The target was the DUF4176 domain-containing protein from Listeria booriae.

Target sequence: MDILKLGTVVSLKKGSQKIMIVSRFPLYNENGKKGYFDYSACFYPTGLVGPAVYFFNHEDIDEIYFEGYEDSSELDFQKKMQEEMKNNVHIKLQVEK

Starting binder sequence: GFDDPGLRLAPGAGDPDAAARIFKPKIELMIRLFKASDDPDLKEQLKGAIYNLGELYLKYSSDPDAKAKRDRWKAAVDSQ

Predicted complex (target, then binder):
Amino acid sequence: MDILKLGTVVSLKKGSQKIMIVSRFPLYNENGKKGYFDYSACFYPTGLVGPAVYFFNHEDIDEIYFEGYEDSSELDFQKKMQEEMKNNVHIKLQVEK
Amino acid sequence: GFDDPGLRLAPGAGDPDAAARIFKPKIELMIRLFKASDDPDLKEQLKGAIYNLGELYLKYSSDPDAKAKRDRWKAAVDSQ
């Protein structure tokens, strides 16, 4: 699975807000359980509002409006991170309905 | 409505009530920008952000008037 780049603008299947990806494979601690999501994002175009952040997975995305910047560092990040995720001990969390 | 799934307080935010207090002045600014804008796309995104932050404020704030504030913020943009 190709990892979406930072600065990518999307909307979620069950939402209407445009959001911009700001992290990949963020950890999340909910009720004492450590897990991860594929992405986190801030509002678009307003940006970060304190700690208010979207957490979601690739399958939650409805539309991609803009794909973020790519250079050799992004390509190597994707390769190395995908390799690291093979040994990941954290569970993949799901967006609640 | 604008009840987007996935919106949360980031890990390590500290005291949830203190975090929620940041939302109030930002929501009020977004309402001013909403009323000042003629661009329908910006107005739609501001309305969504106001609704979503209002729900987080209601969820995490210890303000006894949180529901009334959330309802007032929604009303400020619902008729537009």

All structures were computed, and every binding outcome was predicted from these modeled complexes rather than measured.

## Candidate 1

The predicted affinity of F2L+A13R+A19L came out about even with that of the parent, the best design so far and initially the starting binder. In the binder's loops, position 2 gave up a marginal contact with target S16, while R13 lay against target P51 as alanine had. L19, in helix 1, only grazed that proline. The larger side chains found no new partners, and the parent was kept.

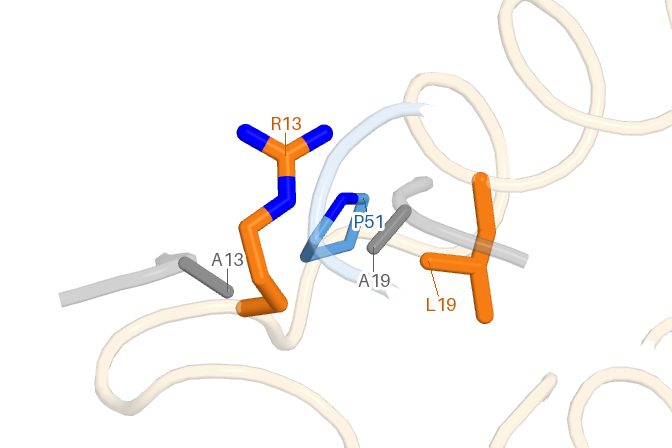
A13R and A19L near target P51, with old side chains in gray, new ones in orange and target residues in blue. Here and below, any dashes link polar atoms that lie close in one sampled model; the description keeps to bonds found in a majority of the models.

## Candidate 2

For F2T+L7M+M30T+L42V, the model indicated severely impaired binding. In the parent, strand residue L7 nestled against target F43, A52, V53 and Y54, while helix residues M30 and L42 met target T46 and P45, respectively. The variant could not be placed reliably. Disturbing several nonpolar contacts together may have been costly, but no single mutation could be blamed.

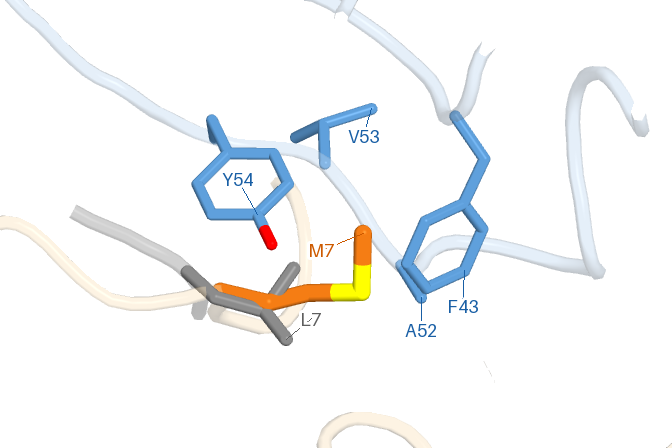
L7M beside target F43, A52, V53 and Y54.

## Candidate 3

With L7I+L9I+F23Y, predicted binding was much weaker than for the parent. Again no dependable complex emerged. Isoleucine branches closer to the backbone than leucine, which could have altered the fit of the binder's strand. Tyrosine added a polar hydroxyl where F23, in helix 1, had met the nonpolar target residues V49 and A52.

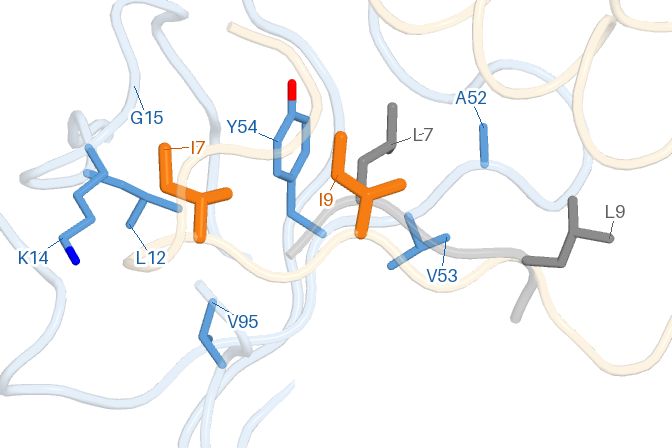
L7I and L9I laid onto the parent's pose, near target K14, A52, V53 and Y54.

## Candidate 4

M30T and the parent were roughly tied in predicted binding. The shorter threonine in helix 1 no longer reached target T46, while binder F23 picked up target P51. The methionine's contact thus appeared dispensable, and M30T alone could not account for the result of candidate 2. The parent was retained.

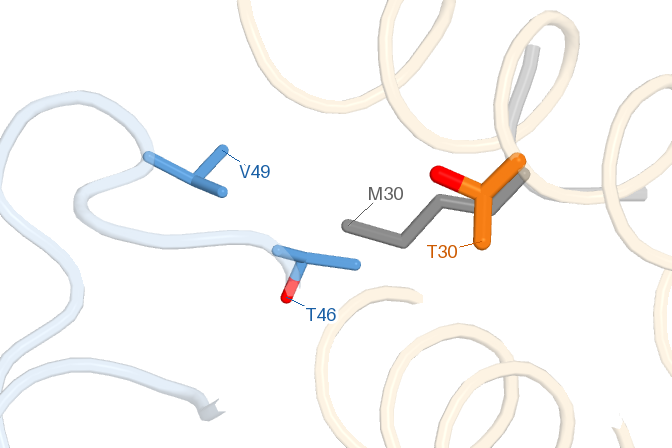
M30T near target T46 and V49.

## Candidate 5

According to the model, L7Y+R8Y+A19S+N52A probably lowered affinity. The binder shifted, and Y7 left the leucine's site for target L12, K14 and V95. Its neighbor Y8 kept contact with target Y28 but lost the arginine's salt bridge to target E30 and the backbone hydrogen bonding to target V53. S19 stayed against target P51, and A52 traded a hydrogen bond to target Y54 for contact with target F43. The bulky rings may have pulled the binder's strand away from its partner.

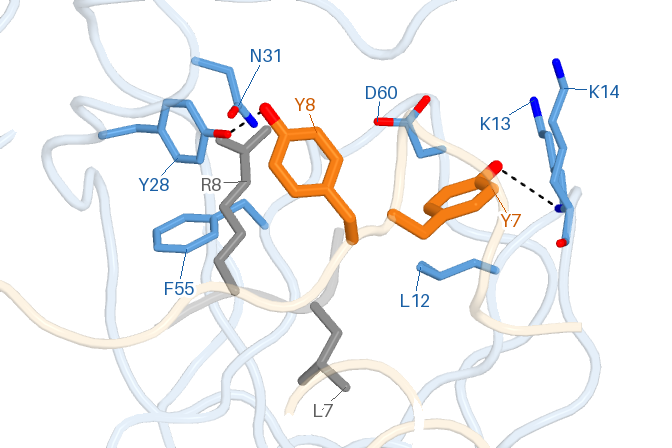
R8Y and L7Y near target L12, K14, Y28 and F55, with the parent laid onto the new pose.

## Candidate 6

Engagement of the target by F2M+L9R+K26E was predicted to fade. M2 made no lasting contact, and E26 in helix 1 still touched target V49 despite the reversed charge. R9 stayed against target P51 but lost its backbone hydrogen bond to target Y28. Binder L7 also lost target A52, and binder R8 its salt bridge, suggesting a less secure strand.

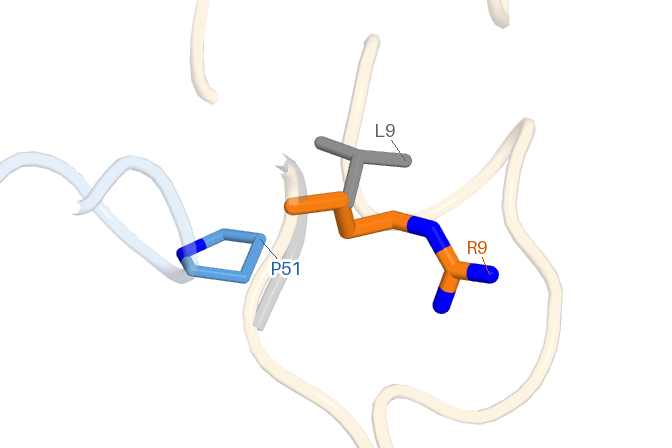
L9R beside target P51.

## Candidate 7

Set against the parent, L9M+I22Q+E44A+E55A came out about level in predicted affinity. Methionine, nonpolar and flexible, preserved the leucine's contact with target P51 and its backbone bond to target Y28. Q22 lost the isoleucine's contact with target G50, and positions 44 and 55 in helix 2 had no stable partners before or after. The mutations were tolerated but not carried forward.

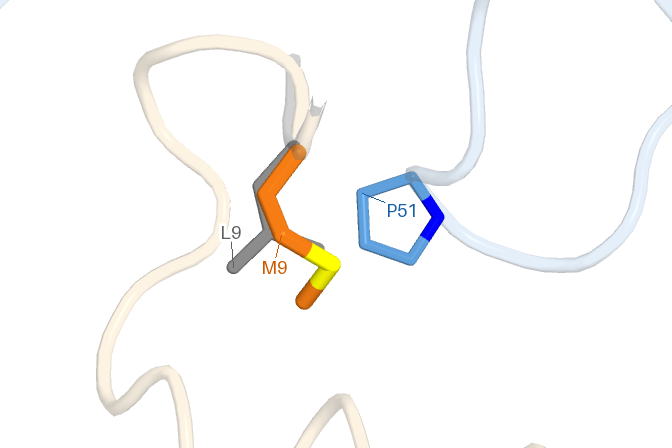
L9M beside target P51.

## Candidate 8

The model reported greatly impaired binding for D4L+L7F+Q45W. No trustworthy pose was found. Leucine could not reproduce the side-chain hydrogen bonding available to loop residue D4 at target Y54, and phenylalanine enlarged the closely surrounded position 7. Tryptophan put a bulky ring where Q45, in helix 2, had hydrogen-bonded to target Q17 and K18. Any of these could have contributed.

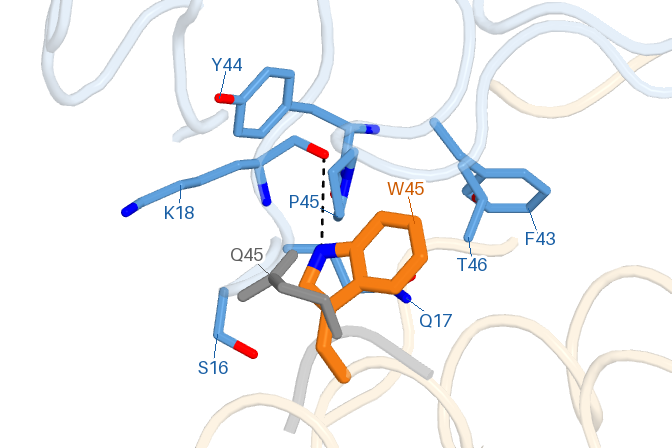
Q45W near target Q17, K18 and P45.

## Candidate 9

With Q45N, predicted binding came out stronger than for the parent. Asparagine, one methylene shorter, kept the hydrogen bond to the backbone of target K18 but released target Q17 and P45. Elsewhere on helix 2, E44 gained a hydrogen bond to target S16, and N52 gained one to target Q17, although loop residue D4 lost target Y54. The shorter amide may have let the helix settle more favorably, even with fewer contacts of its own. This candidate became the parent.

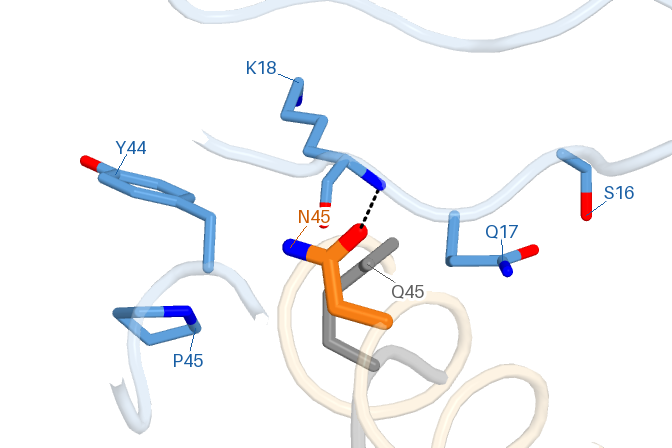
Q45N near target S16, Q17, K18 and P45.

## Candidate 10

Between M30F and the parent, the predicted advantage went to the parent. The ring kept target T46 and also reached target V49. However, helix 2 lost the contact of N52 with target Y54, the packing of N45 against target K18 and a hydrogen bond from Y60 to target E30. In this background, the local gain may have come at that helix's expense.

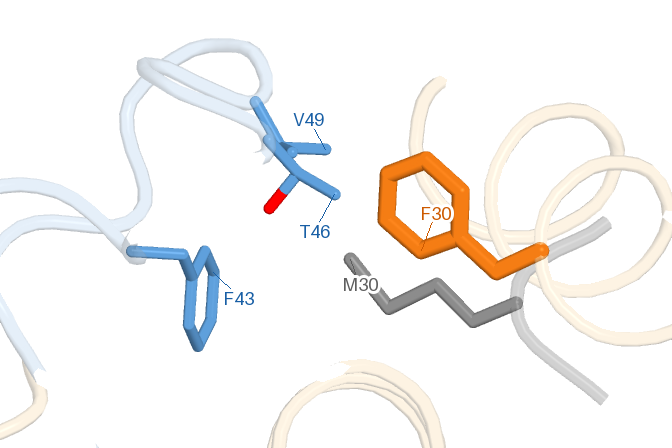
M30F beside target F43, T46 and V49.

## Candidate 11

By the model's estimate, P5N+G6A+E44R probably boosted affinity. In the loop before the binder's strand, N5 exchanged the proline's contacts with target K14 and Y54 for a hydrogen bond to the backbone of target E96. A6 retained backbone pairing with target F55 and added contact with target V95. R44 still lay against target S16, without the glutamate's hydrogen bond. A better anchored loop was a plausible explanation, though no mutation was tested alone. All three passed into the new parent.

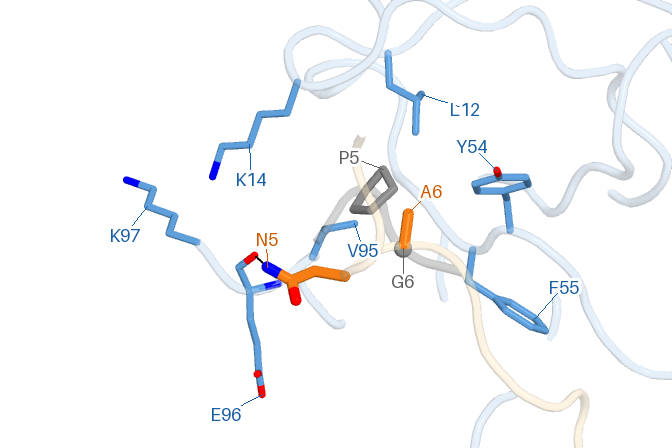
G6A and P5N near target K14, Y54, F55, V95 and E96.

## Candidate 12

The R8V+A10F+R44L variant's predicted hold on the target weakened sharply. V8 touched only target F55, losing the arginine's contacts with target Y28, F37 and E30 and its backbone pairing with target V53. F10 still met target P51 but no longer paired with its backbone, and L44 merely brushed target S16 and Q17. The binder's strand appeared to have peeled away from the target's.

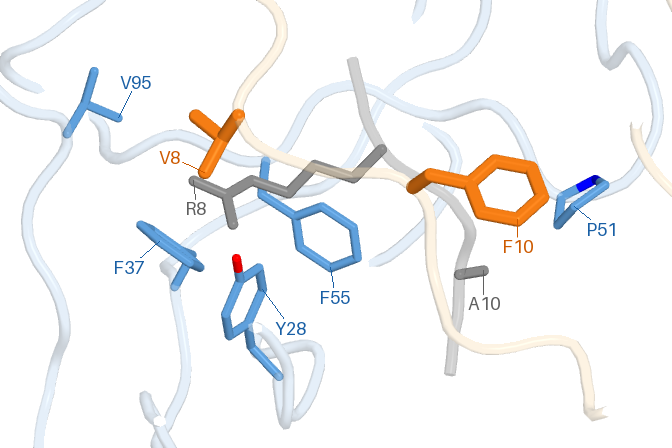
R8V and A10F near target Y28, F37, P51 and F55, with the parent laid onto the new pose.

## Candidate 13

The computed affinity of D3I+A6N+L9F fell behind the parent's. Loop residue D3 had touched target L12 and paired with the backbone of target K14, whereas I3 scarcely reached K14. N6 added a hydrogen bond to the backbone of target F55, but binder N5 lost its bond to target E96. F9 met target P51 without the backbone bond to target Y28. The losses seemed to outweigh the additions.

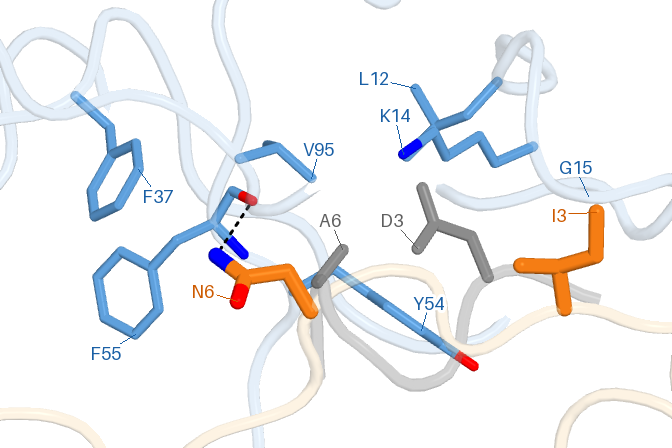
A6N and D3I near target L12, K14, F55 and V95.

## Candidate 14

Modeling of G1Q+A6N+R44E+N45Q indicated heavily impaired binding. Q1 made no persistent contact, and E44 hardly reached target S16. Q45 recovered its bonds to target Q17, but that richer network had already proved less favorable than asparagine's in the predictions. N6 again bonded to target F55 while binder N5 lost target E96. Undoing earlier mutations probably contributed, although the contacts did not explain the size of the drop.

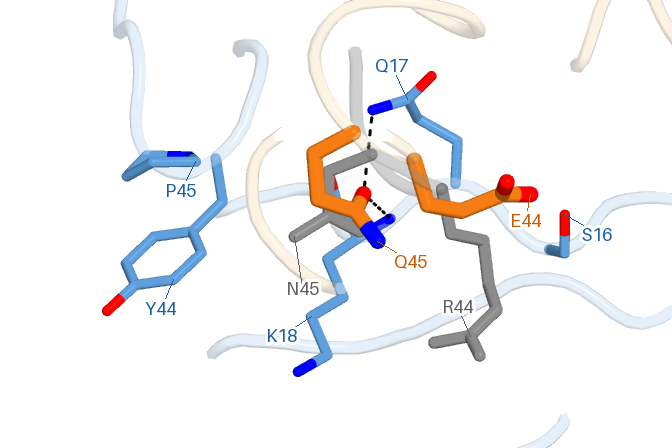
N45Q and R44E near target S16, Q17, K18 and P45.

## Candidate 15

With F23K+M30V+L53M, binding was predicted to be far weaker than for the parent. The model gave no convincing placement. In the parent's helices, F23 had met target A52, M30 target T46, and L53 target F43 and V49. Since shortening position 30 had been tolerated before, a charged lysine on this nonpolar surface or the replacement of L53 seemed the likelier cause.

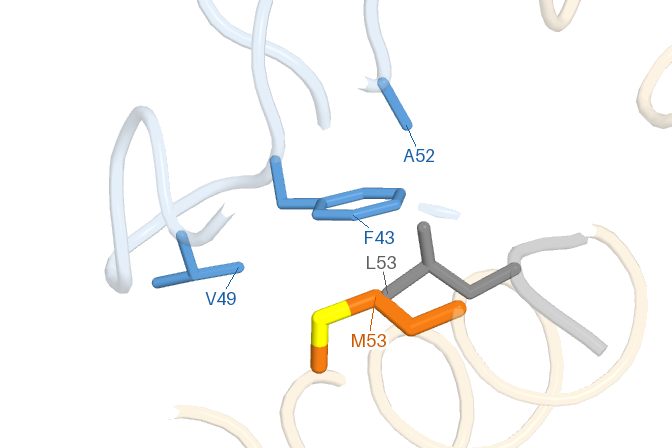
L53M beside target F43, V49 and A52.

## Candidate 16

Comparing G1S+A18K+M30F+Y60H with the parent, the predicted advantage went to the variant. F30 again spanned target T46 and V49. S1, like the glycine, only skimmed target K14, G15 and S16, and neither K18 nor H60 in the binder's helices made a stable contact. M30F alone had been unfavorable in an earlier parent, so its effect may have depended on the background, or the other mutations may have acted indirectly. The contacts did not settle this. All four were carried into the new parent.

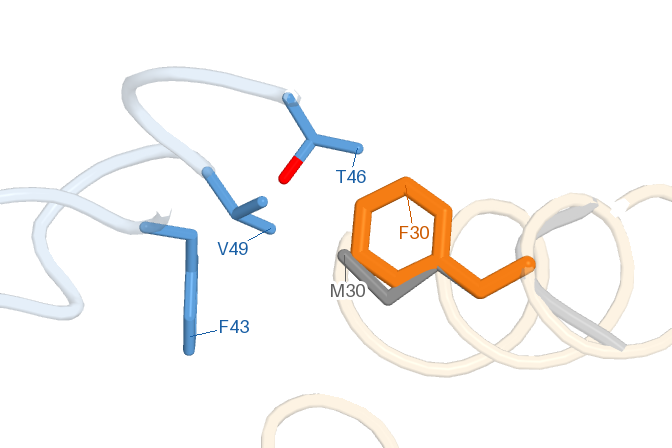
M30F near target F43, T46 and V49.

## Candidate 17

In the model, R8L probably reduced affinity. Leucine preserved the contacts with target Y28 and F55 and the backbone pairing with target V53, but binder D3 lost its pairing with target K14. Arginine's charge may have suited the nearby target E30, although this parent showed no salt bridge there, so the explanation remained tentative. The parent was kept.

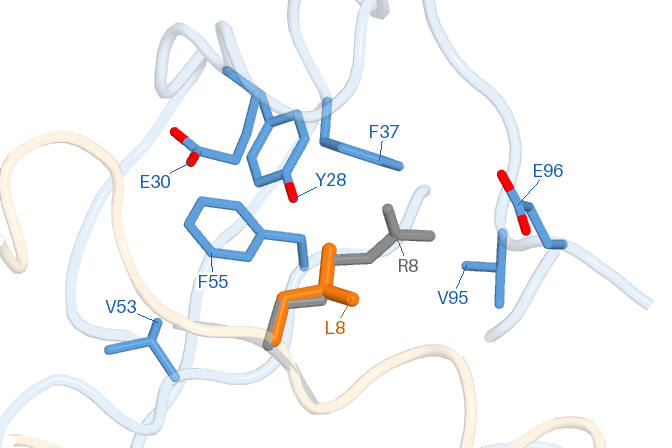
R8L near target Y28, E30, V53 and F55.

## The resulting design

Candidate 16 was the best overall, with a confidently modeled interface and far stronger predicted binding than the starting binder. It carried G1S+P5N+G6A+A18K+M30F+E44R+Q45N+Y60H.

Final binder sequence: SFDDNALRLAPGAGDPDKAARIFKPKIELFIRLFKASDDPDLKRNLKGAIYNLGELYLKHSSDPDAKAKRDRWKAAVDSQ

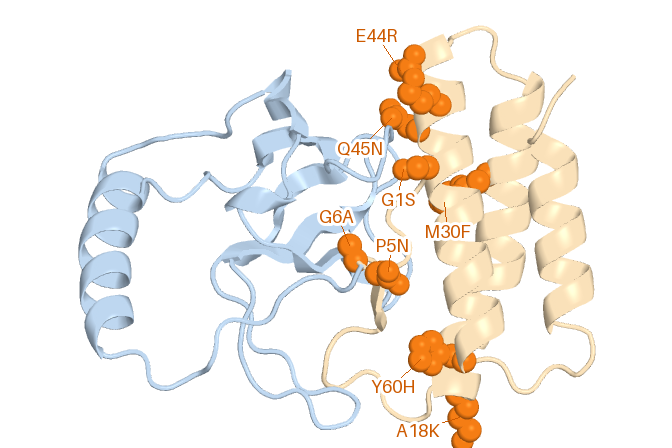
The whole final complex, with the target in pale blue, the binder in pale orange and the side chains that differ from the start as orange spheres.

The predictions favored a binder whose backbone at positions 6, 8 and 10 paired with target F55, V53 and P51. Along this stretch they favored leucine at 7 against target F43, A52 and Y54, arginine at 8 beside target Y28 and F55, leucine or methionine at 9, and alanine at 10. In the preceding loop, D3, N5 and A6 belonged to the preferred combination.

On the helices, the predictions favored nonpolar F23 and L53 against the patch formed by target F43, V49 and A52, and the short amide of N45 at the backbone of target K18. Position 30 accepted threonine, while the value of phenylalanine there appeared to depend on context.

The substitutions to avoid were replacements of binder L7, R8 or F23, aromatic or charged residues at 9, asparagine at 6 and longer side chains at 45. All accompanied weaker predicted binding, though most were tested only in combination. Preserving the backbone pairing appeared to matter more than adding contacts at any one side chain.